# Designing a nanobody against a FeoA-like protein

An arginine projects from a helix of the target, a ferrous iron transporter FeoA-like domain-containing protein, offering a charged tip for pairing and a long stem for packing. Nearby lie several leucines and an exposed strand edge.

Target sequence: MVAALVDVPANEWIELIDVPDDESRARLLRLGLLDGRVKCHRRIRNGPVVVRRRGTEVALGRPLAREVTVERAGRHGEQR

Starting nanobody: QVQLVESGGGMVQPGGSLRLSCAASGFTFSKAAMSWVRRAPGKGPEWVSTIAADAGEASYADSVKGRFTISRDNAKNTLYLQMNSLKPEDTALYYCTAFIGDDGFSDDIYLLYWGQGTQVTVSS

Co-folded model of the target and the binder:
Amino acid sequence: MVAALVDVPANEWIELIDVPDDESRARLLRLGLLDGRVKCHRRIRNGPVVVRRRGTEVALGRPLAREVTVERAGRHGEQR
Amino acid sequence: QVQLVESGGGMVQPGGSLRLSCAASGFTFSKAAMSWVRRAPGKGPEWVSTIAADAGEASYADSVKGRFTISRDNAKNTLYLQMNSLKPEDTALYYCTAFIGDDGFSDDIYLLYWGQGTQVTVSS
């Protein structure tokens, strides 16, 4: 199921599949967020979207998170 | 190693005031945006306020506007939250958070770090 990153519930595994610009894509790639599944670890009400990779939390502002497309893998997905 | 240590929580009557502090170390404080996030009993985290790295801009959740003031002292690596006119619904564990940007990149992607939190209890 494809969704905007901003809409993903907490504690779900996702794969980022479309990023709105080359600079953001390059940064997400360097952070290791584009080479497998990552976890939407928490939802901060009215706050940024937080994803977790190998113990590190990465926050994406909501304007960017509206423009990032993800594929949801559900709550039992694993990082590959 | 990034460390964020909150202090200043406690019990206070409705209408009272508290000032929270967060001592920061292990990163360049003056280059990080800082936030307060709170977690009320049995609820998920809720964003409260954010202040820009240069202290030039601050933003607040609607529920705290006019009552809470975020500030920072970049010379002391310390973040503050002045909380006035406290209400029972402000009862929560208050976390200091840091948004640490990667060098040379835009403002929308950050590494996020959390403190351990300080308890604020507003009881009638």

All structures and outcomes here are computed predictions, untested by experiment. Numbering is sequential along each chain. Substitutions, and all residues numbered 99 or higher, belong to the nanobody.

In the starting model, the nanobody's third binding loop, CDR3, runs along that strand edge: D108, Y110 and L112 form backbone hydrogen bonds with target G61, A59 and E57, respectively. The nanobody's framework meets the target around R42 to N46. Each variant is built from the best design so far and compared with it.

1. Does the D108L, I109F variant improve binding to the target? Result: No, a large regression is predicted. At the start, D108 lies against target L64, while I109 nestles among target S24, R27, L28 and L64. The variant cannot be placed reliably, so its contacts are unknown. Phenylalanine may be too bulky for that hollow, though either substitution could be responsible.

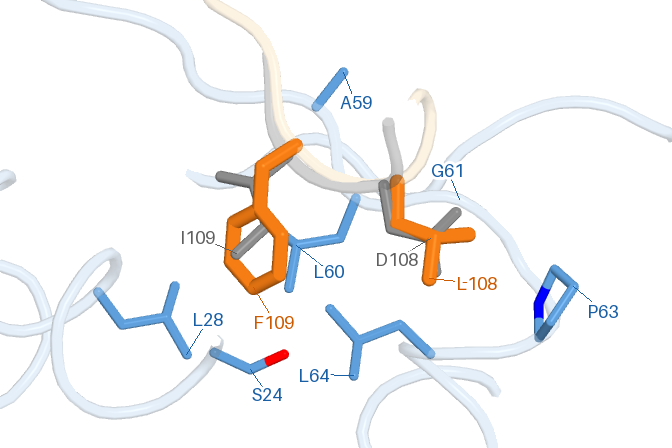
I109F and D108L near target S24, L28, G61 and L64, with old side chains gray, new ones orange and target residues blue. Only one of the repeated predictions is pictured each time, with dashes for its possible hydrogen bonds; the text follows the consensus of the predictions, so the two can differ.

2. Do S106F and I109E hurt binding? Result: Yes, predicted binding suffers badly. S106 originally only grazes target R27, and no dependable arrangement emerges for the variant. Glutamate at 109 might seem a partner for that arginine, but it would also bring a charge among the target's leucines, which is probably costly.

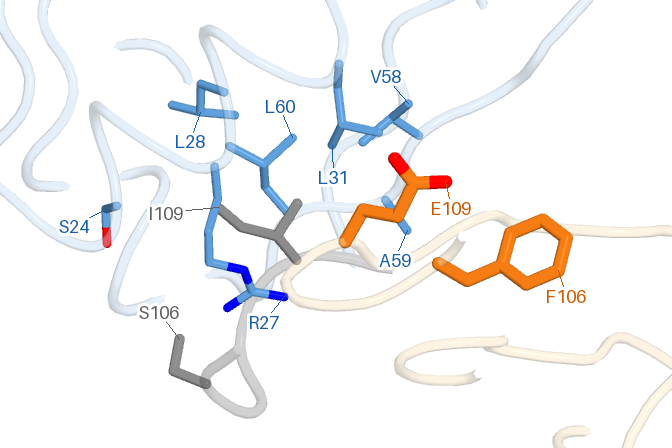
I109E and S106F, overlaid on the earlier design's pose, near target S24, R27, L28 and L31.

3. Is binding better after F99V and G104K, or not? Result: Not. It is predicted to be far worse. F99 rests on target P48 and A59 beforehand, and G104 skims target E23; afterward, the binding geometry is uncertain. Valine may leave a gap where the ring sits, or replacing glycine may restrict the loop.

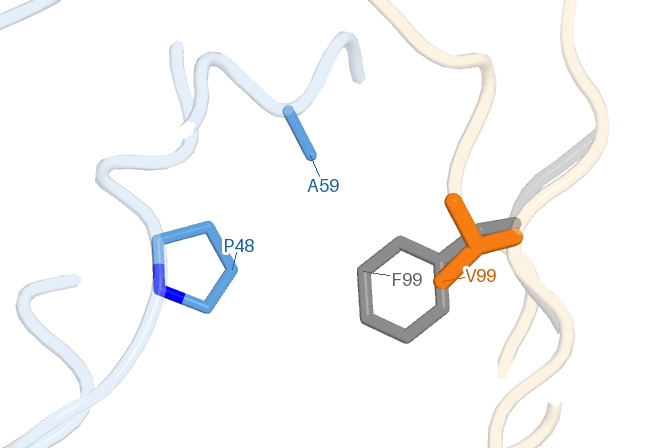
F99V beside target P48 and A59.

4. Does the F99I, D108S, I109L, L111K variant represent an improvement? Result: No, modelled binding falls sharply. The substitutions alter residues that meet target P48, A59 and the helical hollow, and put a charge where L111 brushes target L31 and V58. With no trustworthy placement of the variant, the cause cannot be narrowed down.

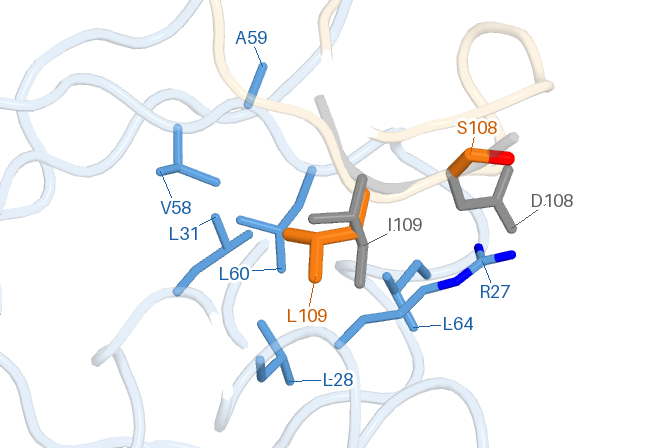
I109L and D108S near target R27, L28 and L64.

5. Do G101P, G104Y, F105Y and L112M hurt binding? Result: Yes, they weaken predicted binding. M112 keeps the backbone bond to target E57 and the contact with A59, but trades packing against V50 and E57 for I44. Position 105 exchanges packing on target R27 for a backbone hydrogen bond, and I109 loses target S24. Neither P101 nor Y104 holds a contact, so any effect of theirs probably comes through loop shape.

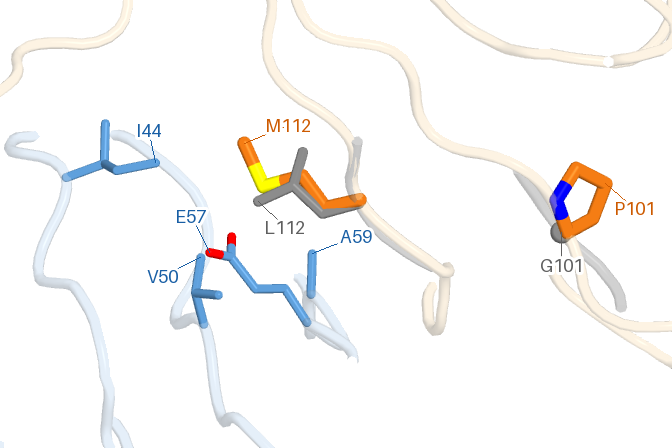
L112M and G101P, with target I44, V50, E57 and A59.

6. Is binding better after I109H and L111M, or not? Result: Not. The prediction is much worse. I109 normally fills the hollow beside target L28, with L111 lightly touching target L31 and the strand. The variant has no reliable bound position. A polar, flat histidine ring may be a poor replacement for isoleucine, although methionine could share the blame.

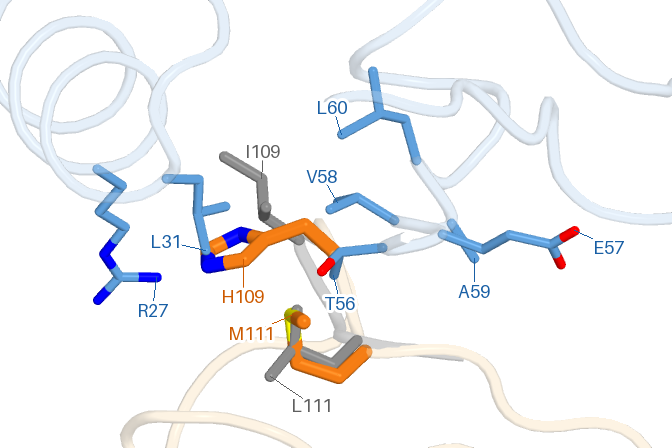
I109H and L111M near target R27, L31 and V58.

7. Does the F105D, D108Q variant improve binding? Result: Yes, an improvement is predicted. Q108 preserves the backbone bond to target G61 and the packing on L64. Position 105 leaves target R27 for E23, an unpromising meeting of like charges, but D102 gains a salt bridge to R27. That bridge, or removing the charge at 108, may outweigh the repulsion. Both substitutions are carried forward.

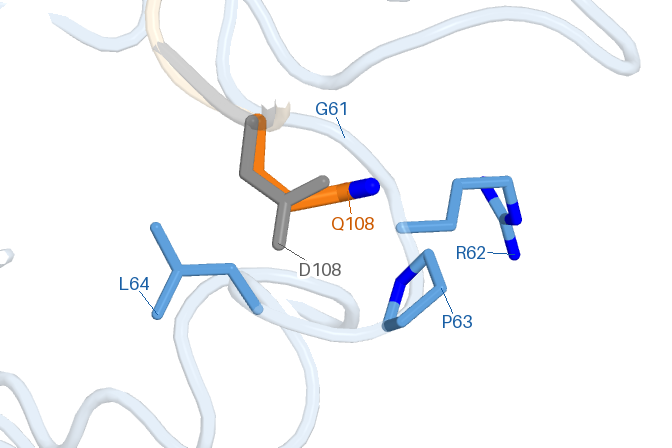
D108Q beside target G61, R62, P63 and L64.

8. Do D107T, Q108N, Y110F and L111I hurt binding? Result: No, they are predicted to help. T107 settles against target E23 and S24, where aspartate has no lasting contact, and I111 turns a glancing touch on target L31 into packing. N108 and F110 retain their backbone bonds. D105 leaves target E23 for salt bridges with R27 and R30, and S106 hydrogen-bonds to E23, although S106 and I109 lose backbone bonds to R27. Closer packing and better charge pairing plausibly contribute. All four substitutions are kept.

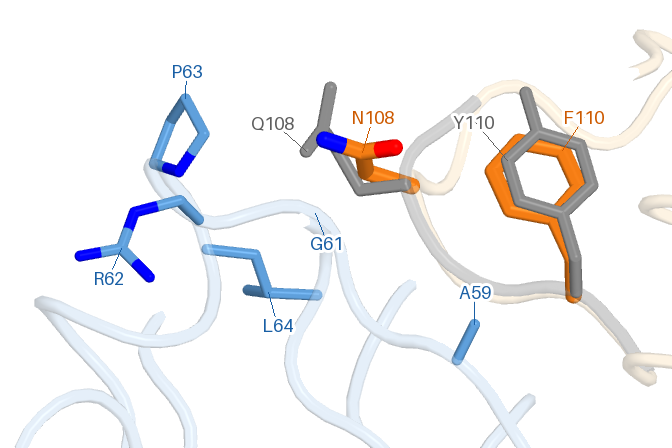
Q108N and Y110F along target A59, G61 and L64.

9. Is binding better after F99L and N108Q, or not? Result: Not better; it is about unchanged in the model. L99 loses target P48 and only grazes A59, while Q108 adds packing on target P63. The links from D105 to target R30, and from S106 and T107 to target E23, disappear. The contacts do not clearly explain why these losses cost so little. Neither substitution is kept.

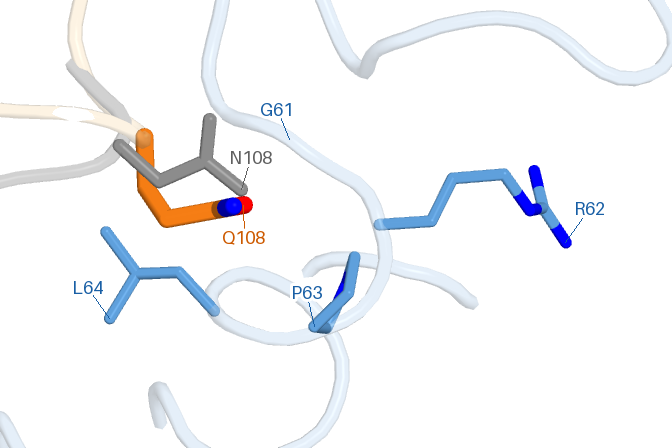
N108Q beside target G61, P63 and L64.

10. Does the F110W, L112Y variant represent an improvement? Result: Yes, computed binding improves. W110 adds packing on target A59 to its existing backbone bond. Y112 keeps target V50, A59 and the backbone bond to E57, while exchanging packing on E57 for I44. The larger rings probably cover this nonpolar surface more fully, though their contributions cannot be separated. Both join the best design so far.

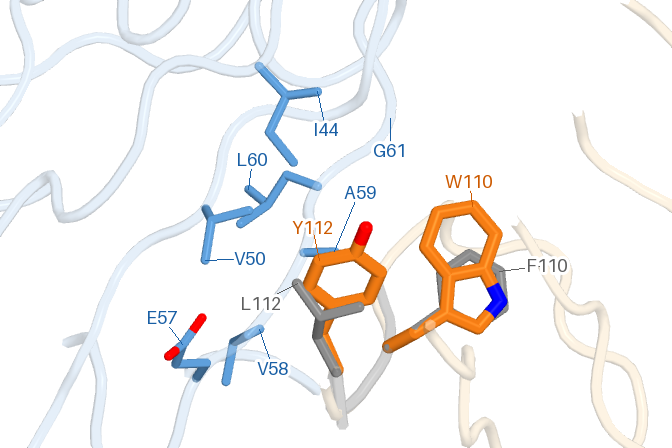
L112Y and F110W against target I44, V50, E57 and A59.

11. Do D102G, N108Y, I109T and I111V hurt binding? Result: Yes, the predicted harm is large. G102 cannot form the salt bridge to target R27. T109 retains R27 but loses target S24, L28 and L64, V111 no longer reaches target L31, and T107 slips off target E23. Y108 adds target P63, apparently too little to offset the thinner contact along the helix.

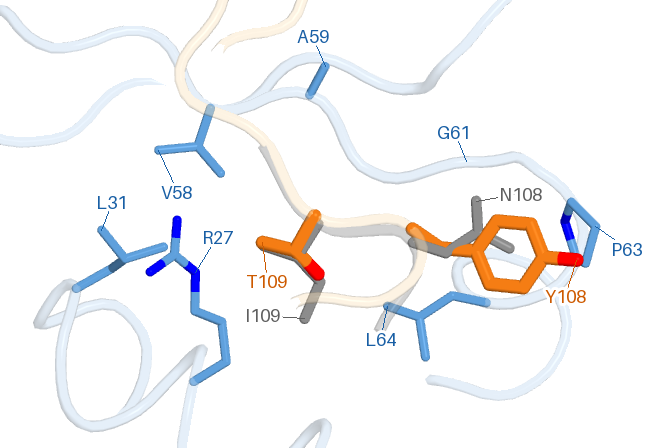
I109T and N108Y near target R27, L31, P63 and L64.

12. Is binding better after T107I and I109V, or not? Result: Not. It is expected to be worse. I107 gives up target E23 and merely brushes R27. V109 keeps target L28 but loses S24, R27 and L64. Valine is just one carbon smaller than isoleucine, which suggests a closely fitted hollow, although the change at 107 may also matter.

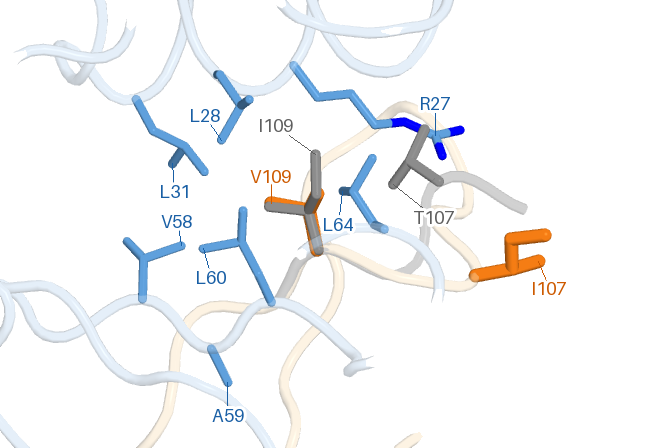
I109V and T107I near target R27, L28 and L64.

13. Does the I100V, D102Y, T107D, Y112L variant improve binding? Result: No, the model shows a regression. L112 loses target I44 while regaining packing on E57, D107 loses target E23, and V100 drops a faint contact with target R27. Y102 swaps the R27 salt bridge for packing on target R30 and L31. Elsewhere, D103 pairs with R30 and D105 gains a backbone bond to R27, but these seem insufficient compensation.

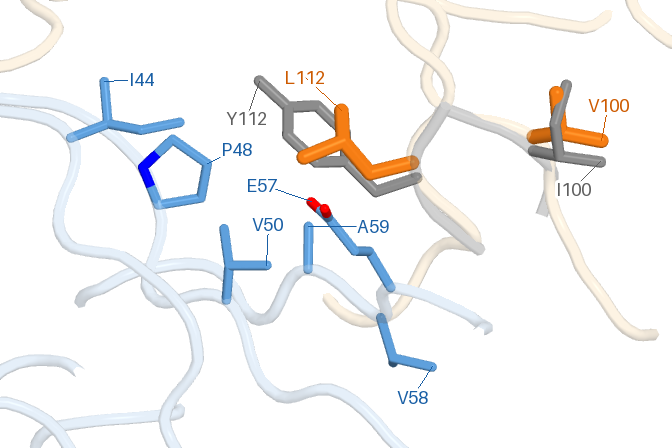
Y112L and I100V, with target I44, V50, E57 and A59.

14. Do T107N, I109Q, W110Y and Y112H hurt binding? Result: Yes, severely, according to the prediction. The replaced residues cover target E23, the helical hollow and the patch of I44, V50 and A59. The variant finds no convincing placement. More polar side chains at 109, 110 and 112 probably suit these largely nonpolar surfaces poorly.

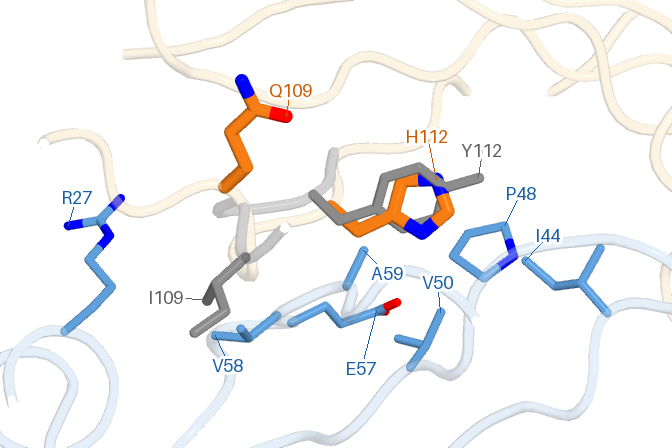
I109Q and Y112H, overlaid on the earlier design's pose, with target R27, I44, V50 and A59.

15. Is binding better after F99K, G101Q, N108H and I111V, or not? Result: Not. Computed binding is far worse. Beforehand, F99 meets target P48 and A59, G101 skims R27, N108 lies on G61 and L64, and I111 touches L31. The new contacts are too uncertain to describe. Putting lysine's charge on a nonpolar patch is one plausible cause.

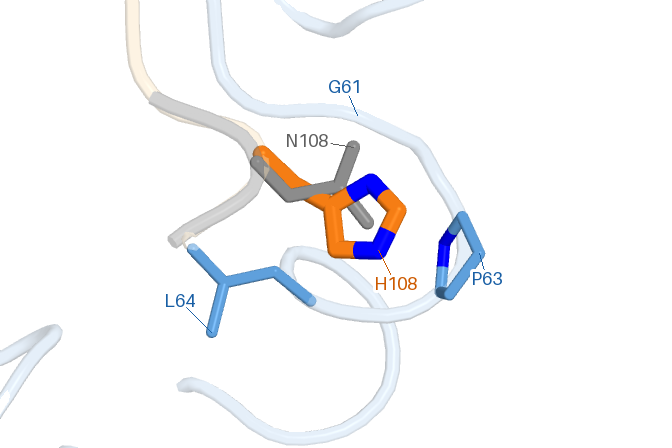
N108H beside target G61, P63 and L64.

16. Does the T28I, S106D variant represent an improvement? Result: No; predicted binding is neither better nor worse. Nanobody position 28, in CDR1, has no persistent target contact with either side chain, and D106 loses only a faint touch on target E23. Both positions appear peripheral, and neither substitution is kept.

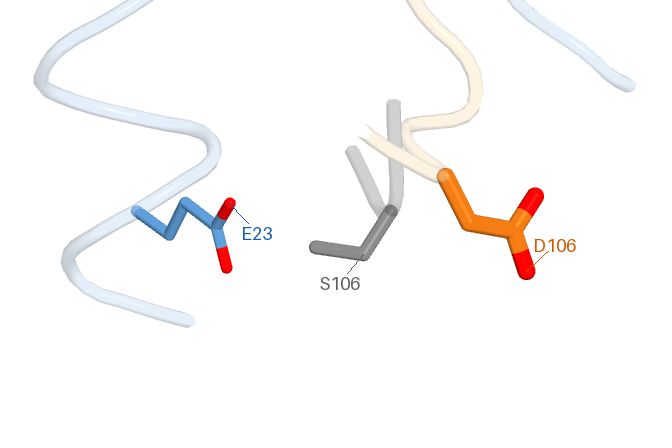
S106D with target E23.

17. Do F99L, D102V, T107P and N108Q hurt binding? Result: No, modelled binding is essentially unchanged. L99 loosens from target P48 and A59, P107 leaves target E23, and V102 exchanges the salt bridge to target R27 for packing on L31. Meanwhile, Q108 reaches target P63, D103 pairs with target R30, and D105 gains a backbone bond to R27. Gains may balance losses, so the D102 bridge appears replaceable. The best design so far stands.

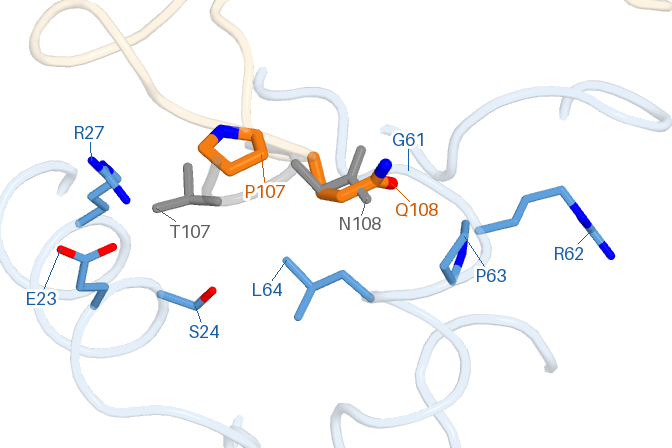
N108Q and T107P near target E23, R27, P63 and L64.

18. Is binding better after G101P, T107D, N108F and Y112M, or not? Result: Not. A large decline is predicted. P101 and D107 lose touch with target R27 and E23, respectively, M112 loses target V50, and nanobody W47 comes off target G47. F108 adds target P63 and D102 adds target L31. These modest shifts do not fully explain the size of the decline; proline may also distort the loop.

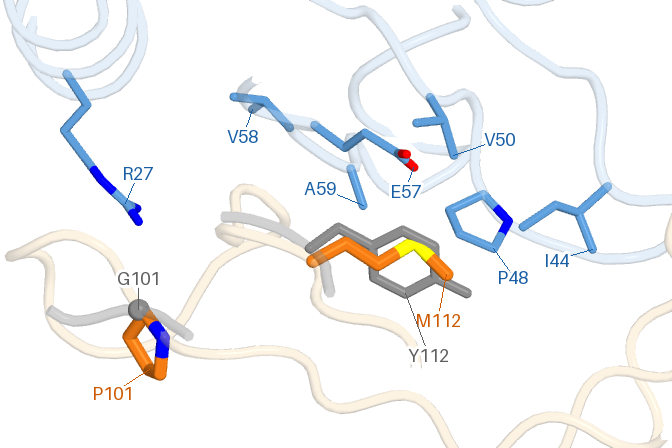
Y112M and G101P, with target R27, I44, V50 and A59.

The best design overall is variant 10, which is predicted to bind far better than the start and has a confidently modelled interface. Relative to the start, it carries F105D, D107T, D108N, Y110W, L111I and L112Y.

Final nanobody: QVQLVESGGGMVQPGGSLRLSCAASGFTFSKAAMSWVRRAPGKGPEWVSTIAADAGEASYADSVKGRFTISRDNAKNTLYLQMNSLKPEDTALYYCTAFIGDDGDSTNIWIYYWGQGTQVTVSS

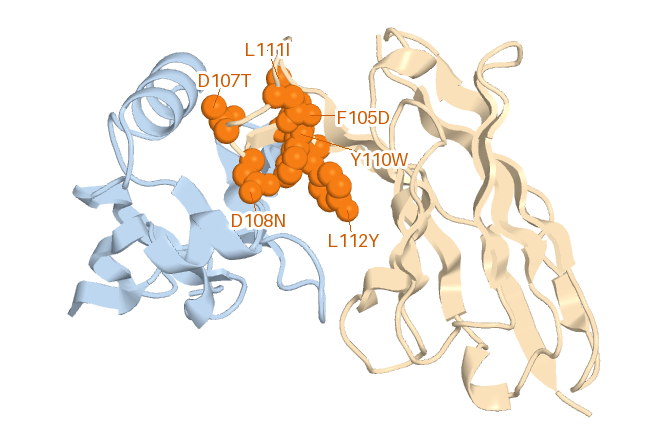
The whole final complex, with the target pale blue, the nanobody pale orange and side chains that differ from the start as orange spheres.

The predictions favor a CDR3 whose backbone at 108, 110 and 112 pairs with target G61, A59 and E57, supported by nanobody framework residues V37, P45, E46, W47 and W114 around target R42 to G47. Because substitutions always come in groups, individual side-chain preferences are inferences.

The most consistent preference is isoleucine at 109, among target S24, R27, L28 and L64: every variant replacing it fares worse. The predictions also favor tryptophan at 110 over target A59, isoleucine at 111 against L31, and tyrosine at 112 across I44, V50 and A59. Position 108 suits a neutral amide, asparagine or glutamine, and 99 accepts phenylalanine or leucine. Threonine fits at 107, with proline tolerated, and aspartates within 102 to 105 offer alternative partners for target R27 and R30.

The choices to avoid are those seen only in variants with weaker predicted binding: smaller, aromatic or polar residues at 109, and even leucine there; rings, leucine or serine at 108; valine, isoleucine or lysine at 99; and methionine or histidine at 112. The predictions likewise favor keeping glycine at 101 and not restoring aspartate at 107, close to the target's negatively charged E23.